# Designing a minibinder for a Chloroflexota metallopeptidase family protein

Target, a metallopeptidase family protein from Chloroflexota: MRKALFEELVREAVADIPEDFRQIMHNVDVHVRRMPTQRQLKKISLSPGQVLLGLYEGIPLTNRENYGMVLPDVVTLFQLPIEQICSTEDEVKKTIQATVIHEVAHFFGITDVELEAWGVA

Starting binder: SKELAKLIKALNEIIDRFARGEISKKEAKELLEKAEKEAESKLVKDAGFKIFKRQLERAKRQYGLQ

All structures here are computed, and each outcome reflects how a model rates the interface, not a measurement.

## Helix 1 and the tip of helix 3

The first candidate, Asn12→Leu in binder helix 1, gives a large predicted loss against the starting design. Asn12 hydrogen-bonds to the target's Gln23, including its backbone, and rests against target His26. Leucine is similar in size but has no amide to make those bonds, and the binder no longer finds a reliable placement. This spot appears to need a polar side chain.

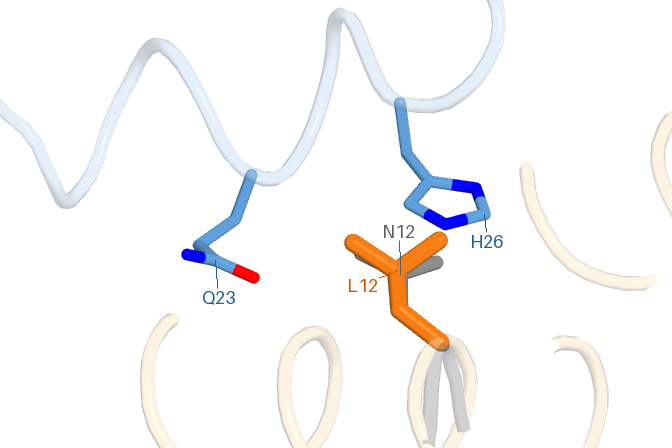
Asn12→Leu laid onto the starting pose beside target Gln23 and His26, with the old side chain gray, the new one orange and target residues blue. In every panel, a dashed line is a polar contact in that particular model; the discussion ignores those that don't recur across predictions.

Gln62→Asp and Tyr63→Phe, made together at the end of helix 3, also bring a large predicted loss. Binder Gln62 hydrogen-bonds to target Asn27 and Asp73, while Tyr63 bonds to Asn27 and lies against target Val70. The candidate has no dependable pose. Aspartate would put negative charge near Asp73 and phenylalanine lacks tyrosine's hydroxyl, so either could be responsible.

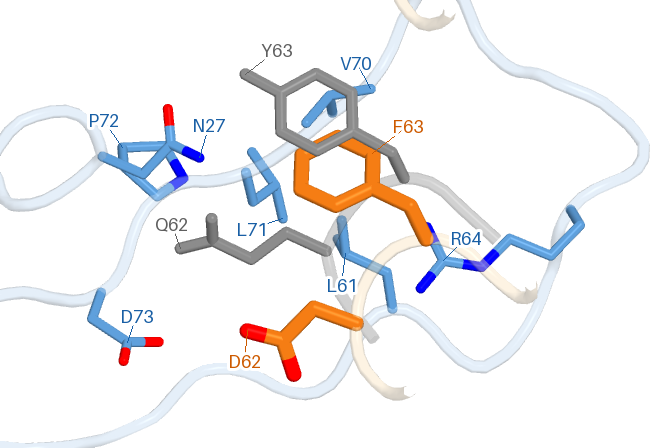
Gln62→Asp and Tyr63→Phe, with target residues including Asn27, Val70 and Asp73.

Gly64→Ala, in the binder's tail just past helix 3, leaves the prediction essentially unchanged. The glycine only grazes target Leu61, and alanine makes no lasting contact. The added methyl seems to have little to do here, and the starting sequence remains the working design.

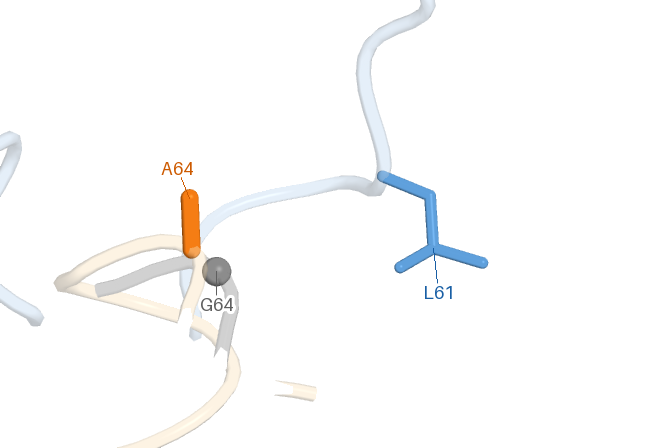
Gly64→Ala near target Leu61.

## The hydrophobic patch and the residues around it

Gln55→Val in helix 3 produces a large predicted gain. Both side chains sit against target Phe108, so the partner is the same but the chemistry differs: a compact hydrocarbon replaces a flexible polar amide, which plausibly suits the aromatic ring better. Binder Ser1 also comes to rest on target Trp118. This candidate becomes the working design.

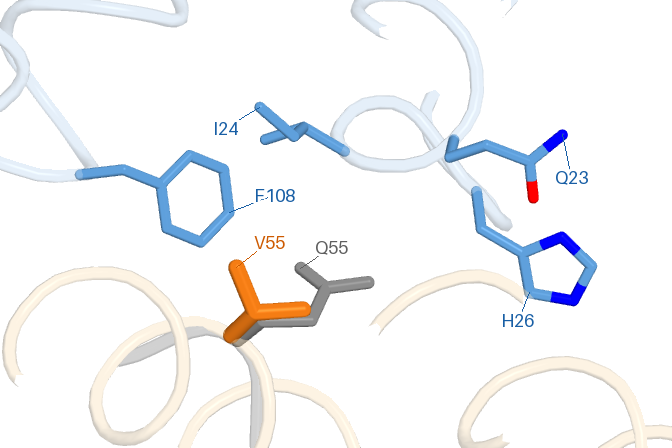
Gln55→Val among target Gln23, Ile24, His26 and Phe108.

Pairing Leu4→Phe in helix 1 with Tyr63→Trp in helix 3 results in a predicted loss. Phe4 keeps leucine's contact with target Trp118 and also reaches target Ile24. Trp63 stays on target Val70 but gives up tyrosine's packing and hydrogen bond with target Asn27. Elsewhere, binder Arg58 gains a salt bridge to target Asp73 and loses its bond to the target's Ile24 backbone, while binder Ser1 and Lys9 slip off their partners. The larger rings may shift the binder's seating, though neither can be singled out. Both are dropped.

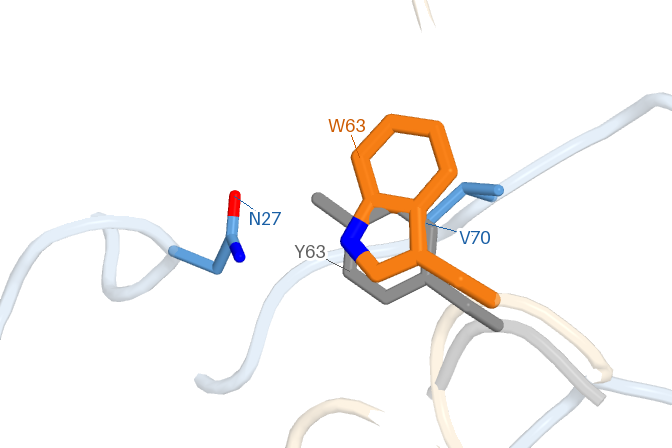
Tyr63→Trp beside target Asn27 and Val70.

A large predicted loss follows Arg54→Lys with Arg58→Trp, both in helix 3. In the working design, Arg54 hydrogen-bonds to the backbone of target Phe107 and leans on Phe108. Arg58 bonds to the target backbone at Ile24 and His26, bonds to target Tyr56, and lies against Asp73 and Phe108. With both replaced, the model cannot place the binder with confidence. Arginine combines a long stem for packing with a head that donates hydrogen bonds in several directions, and probably at least one of these sites depends on that combination.

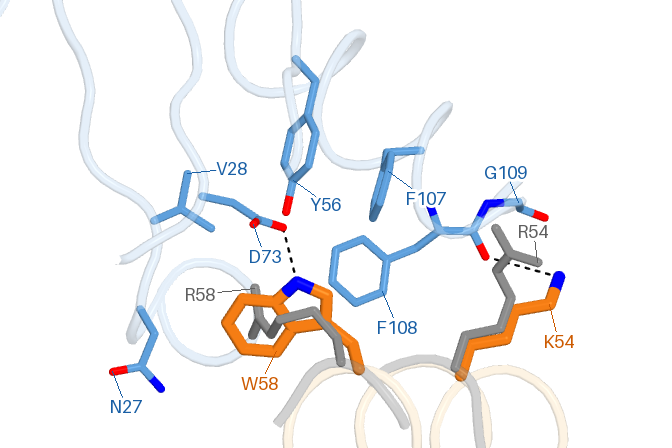
Arg54→Lys and Arg58→Trp, with target residues including Tyr56, Asp73, Phe107 and Phe108.

Ile51→Asn, earlier in helix 3, is a large predicted loss on its own. Binder Ile51 meets target Ile110 in a purely nonpolar contact, and with asparagine no trustworthy pose emerges. The likely cause is a polar amide placed where the target offers hydrocarbon. Val55 remains the only substitution carried forward.

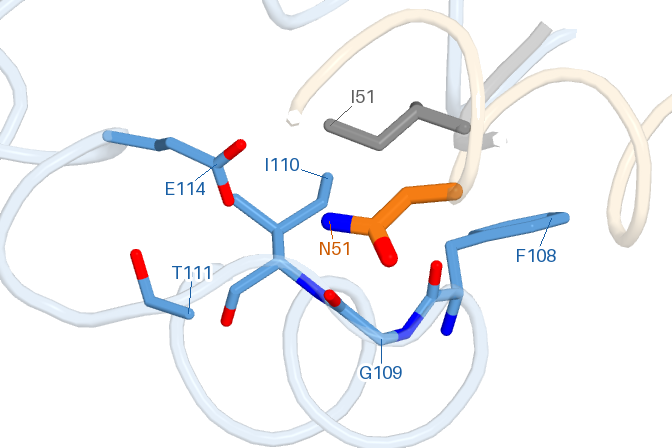
Ile51→Asn laid onto the working design's pose, near target Phe108, Ile110 and Glu114.

## The binder's periphery

Gln66→Leu, at the binder's C-terminus, makes no appreciable predicted difference. Neither residue holds a steady contact with the target, so the extra hydrophobic surface apparently finds no partner. The substitution is not kept.

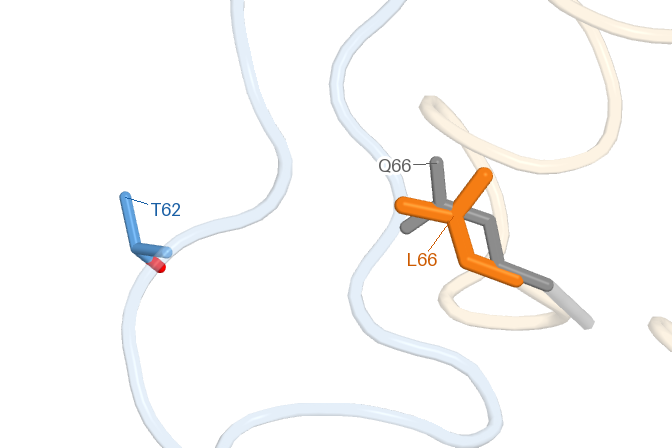
Gln66→Leu near target Thr62.

With Ile15→Val in helix 1 comes a predicted gain. Neither isoleucine nor valine touches the target consistently, and the contacts do not explain the result. An effect on how the binder's own helices fit together is possible but unproven. Val15 joins the working design.

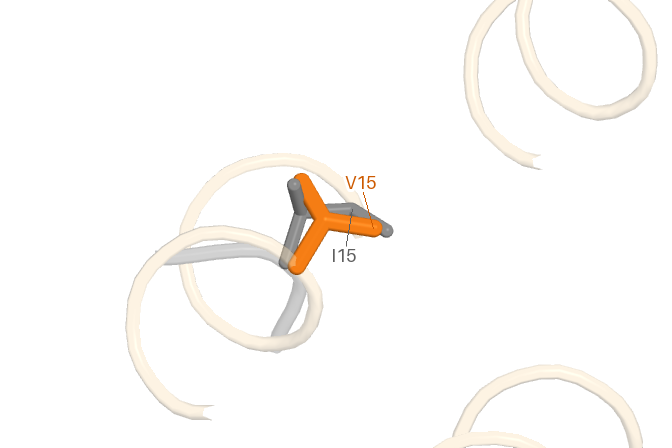
Ile15→Val, with no target residue close enough to be drawn.

## Helix 3 beside target Asn27 and Asp73

Gln62→Ser alone is about neutral in the prediction. Binder Gln62 hydrogen-bonds to target Asp73 and the Asn27 backbone, and makes a main-chain-mediated bond with target Arg64. Serine instead bonds to the backbone of target Leu71, including a link between the two main chains. Binder Arg58 trades its bonds to target Ile24 and Tyr56 for one to the Asn27 backbone, and binder Tyr63 settles against Asn27. One polar network seems to replace another of similar worth, and the working design keeps Gln62.

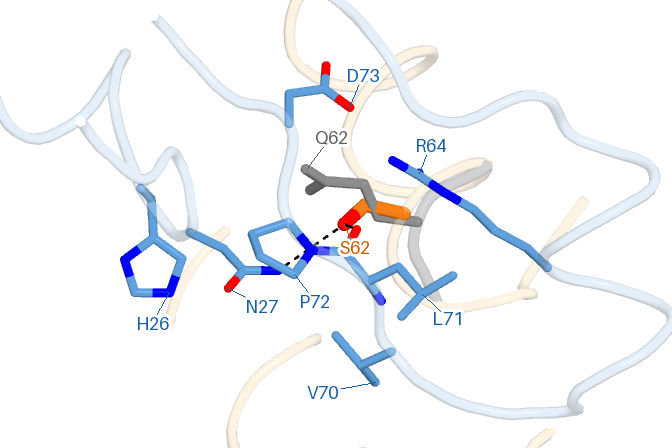
Gln62→Ser among target residues including Asn27, Arg64, Leu71 and Asp73.

Combining Arg61→Met with Gln62→Ser yields a predicted gain. Binder Arg61 had a salt bridge with target Asp73 and a backbone-mediated bond with target Arg64, whereas methionine only brushes the target's Ile59, Leu61 and Arg64. Ser62 again bonds to the Leu71 backbone. Binder Arg58 now forms the salt bridge with Asp73, releasing the target backbone at Ile24 and His26. Binder Arg54 loses a bond to the target's Phe108 backbone but packs against Phe107, and binder Tyr63 bonds to Asn27.

Since serine alone was neutral, the gain points to Met61, at least in the company of Ser62. Removing one arginine may leave Asp73 free for the other. Both substitutions enter the working design.

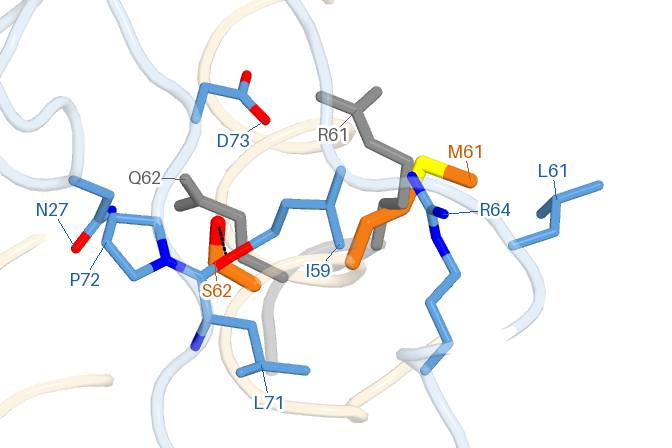
Arg61→Met and Gln62→Ser, with target residues including Ile59, Leu61, Arg64, Leu71 and Asp73.

The next candidate carries Ala59→Leu and the reversal Met61→Arg, and shows a predicted loss. Binder residue 59 only skims target Asn27 whether it is alanine or leucine. The restored arginine grazes target Leu61 without recovering its salt bridge. Binder Ser62 picks up a bond to Asn27 but loses one to the Leu71 backbone, Arg54 comes off target Phe107, and Tyr63 loses its bond to Asn27. This fits a preference for methionine at 61, although the leucine's share is not separated. Neither substitution is retained.

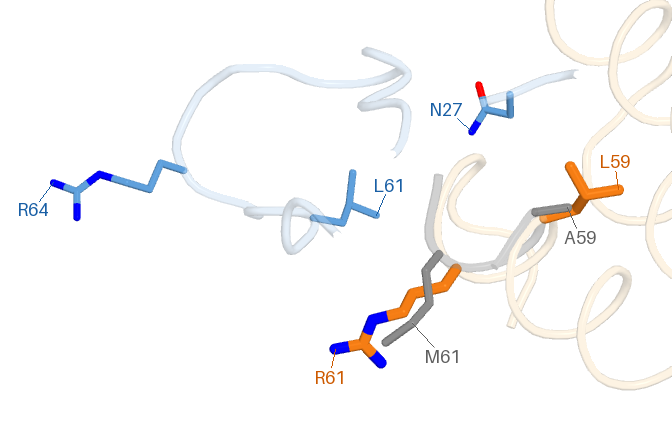
Ala59→Leu and Met61→Arg near target Asn27, Leu61 and Arg64.

For Lys9→Leu in helix 1 together with Ser62→Glu, the predicted loss is large. Leu9 lies against target Gln23 just as lysine did. Glu62 hydrogen-bonds to target Asn27, but gives up serine's bonds to the Leu71 backbone and brings its negative charge close to target Asp73. Binder Ile8 also loses touch with target Ile24, and Tyr63 loses its bond to Asn27. Charge repulsion is a reasonable suspect, echoing the earlier aspartate at 62, though each acid came with a second substitution. The working design stands.

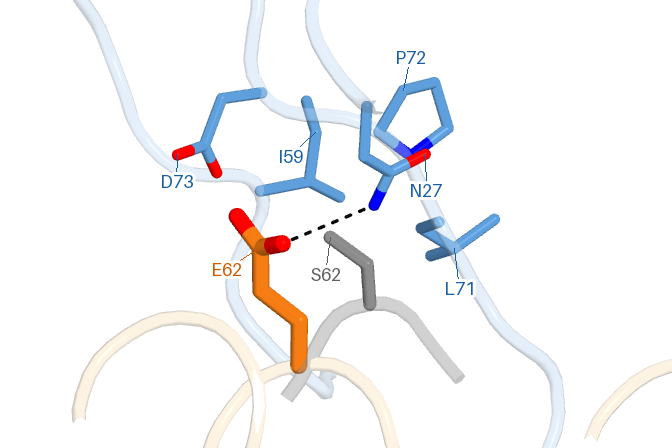
Ser62→Glu among target residues including Asn27, Leu71 and Asp73.

## The nonpolar surface near target Ile24 and Trp118

Ala5→Ile in helix 1, paired with Ala59→Leu in helix 3, registers a predicted gain. Binder Ala5 touched only target Asp20, while isoleucine also reaches Ile24 and Trp118. Leu59 this time packs properly against target Asn27. Binder Arg58 and Ser62 gain hydrogen bonds with Asn27 as Tyr63 withdraws from it. Fuller packing at both ends of the interface is a plausible explanation, but the credit cannot be divided. The working design takes both substitutions.

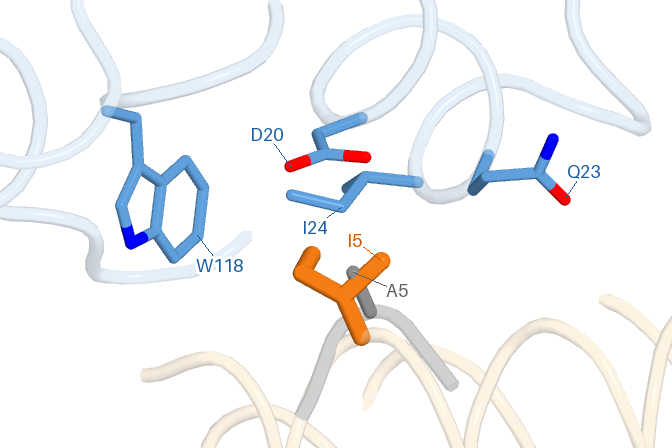
Ala5→Ile beside target Asp20, Gln23, Ile24 and Trp118.

Ile51→Phe in helix 3 leads to a predicted loss. The ring keeps isoleucine's contact with target Ile110 and spreads onto Ile24, Phe108 and Trp118. Meanwhile binder Leu4 loses Trp118 and Ile5 loses Ile24. Phenylalanine appears to take over surface that helix 1 already covers, so a side chain can touch more of the target while the design as a whole fares worse. Ile51 stays.

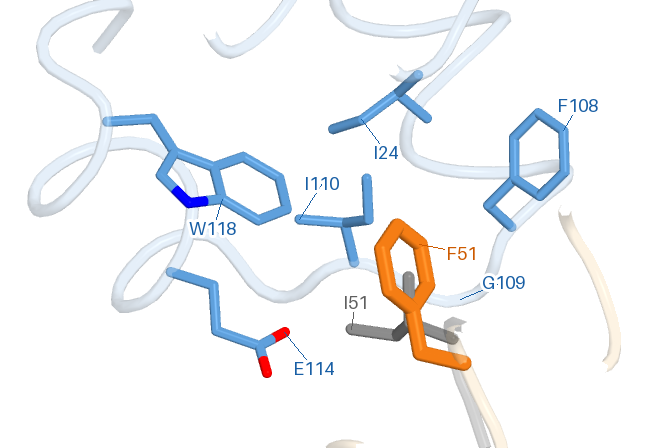
Ile51→Phe among target residues including Ile24, Phe108, Ile110 and Trp118.

## The polar contacts of helix 3

Returning to the original residue with Ser62→Gln causes a predicted loss. Glutamine keeps serine's hydrogen bond and packing with target Asn27 and adds a bond to Asp73, but the bonds to the target's Leu71 backbone disappear. Binder Tyr63 regains Asn27, while Arg58 and Leu59 lose their contacts with it and Ile5 leaves target Ile24. Serine and glutamine were about equal earlier, so the preference evidently depends on the surrounding residues. The shorter side chain may now let helix 3 sit closer, and it is kept.

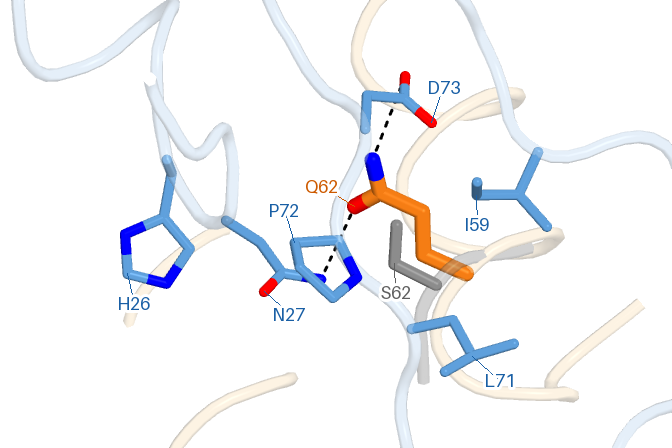
Ser62→Gln with target residues including Asn27, Leu71 and Asp73.

Arg58→Leu incurs a large predicted loss. Binder Arg58 forms a salt bridge with target Asp73, makes a backbone-mediated bond with Asn27, and lies across Phe107 and Phe108. Leucine still touches Asp73 and Phe108, but loses both polar interactions and the contact with Phe107, which binder Arg54 loses too. Hydrophobic packing alone seems unable to replace arginine's reach and charge.

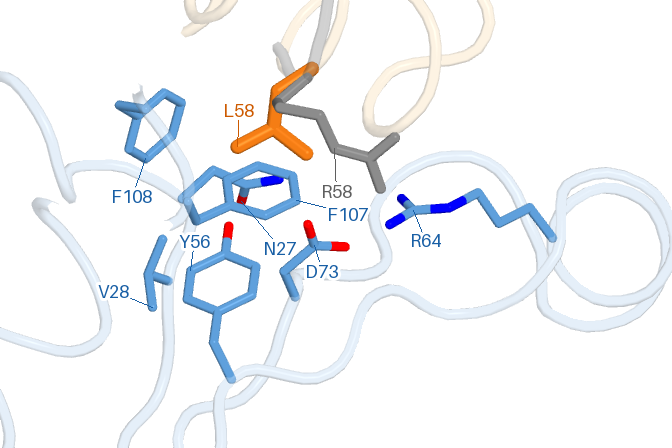
Arg58→Leu among target residues including Asn27, Asp73, Phe107 and Phe108.

Ile5→Val together with Arg58→Glu amounts to a predicted loss. Val5 retains target Asp20 and Trp118 but falls short of Ile24. Glu58 still packs against target Phe107 and Phe108, but loses the bond with Asn27 and sets a like charge beside Asp73 in place of the salt bridge. Either substitution could contribute. The drop is smaller than with leucine at 58, which suggests that charge is not the whole story and that covering both aromatic rings may also matter. Neither is carried forward.

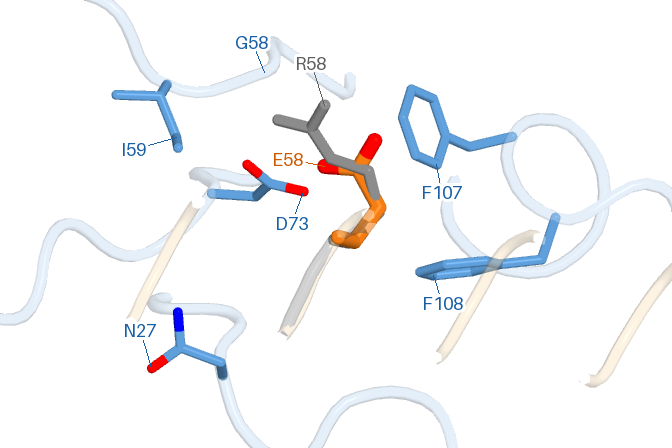
Arg58→Glu with target residues including Asn27, Asp73, Phe107 and Phe108.

## What the target wants from a binder

The best design carries Ala5→Ile, Ile15→Val, Gln55→Val, Ala59→Leu, Arg61→Met and Gln62→Ser. It shows a large predicted gain over the start, and its interface is modelled with confidence.

Best design: SKELIKLIKALNEIVDRFARGEISKKEAKELLEKAEKEAESKLVKDAGFKIFKRVLERLKMSYGLQ

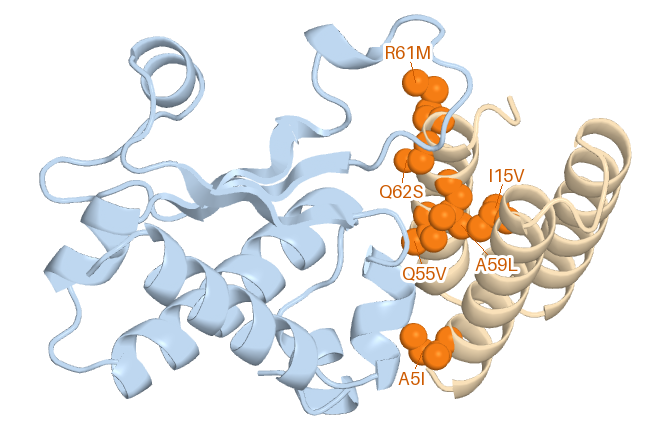
The whole final complex, with the target pale blue, the binder pale orange and side chains that differ from the start as orange spheres.

On the target's nonpolar surface, the predictions favor moderately sized aliphatic side chains: binder Val55 on Phe108, Ile51 on Ile110, and Leu4 and Ile5 on Trp118, with Ile5 also reaching Ile24. Position 51 is selective, faring worse with an aromatic ring and far worse with a polar amide.

At the polar sites, they favor keeping binder Asn12 for its hydrogen bonds to target Gln23, and Arg58 to pair with target Asp73 while covering Phe107 and Phe108. Beside these, they prefer a small polar Ser62 that bonds to target Asn27 and the Leu71 backbone, with an uncharged Met61 next door. Binder Leu59 packs against Asn27, Arg54 bonds to the Phe107 backbone and Tyr63 rests on Val70, though none of these was varied alone. Binder Ile8, Lys9 and Asp16 complete the interface at target Gln23 and His26. Val15 is favored for reasons the contacts do not reveal, and the substitutions tried in the tail make little difference.

The predictions argue against leucine in place of Asn12 or Arg58, and against bulk that displaces neighboring contacts. More tentatively, since these came in paired substitutions, they also argue against acidic side chains at binder positions 58 and 62, close to the target's Asp73.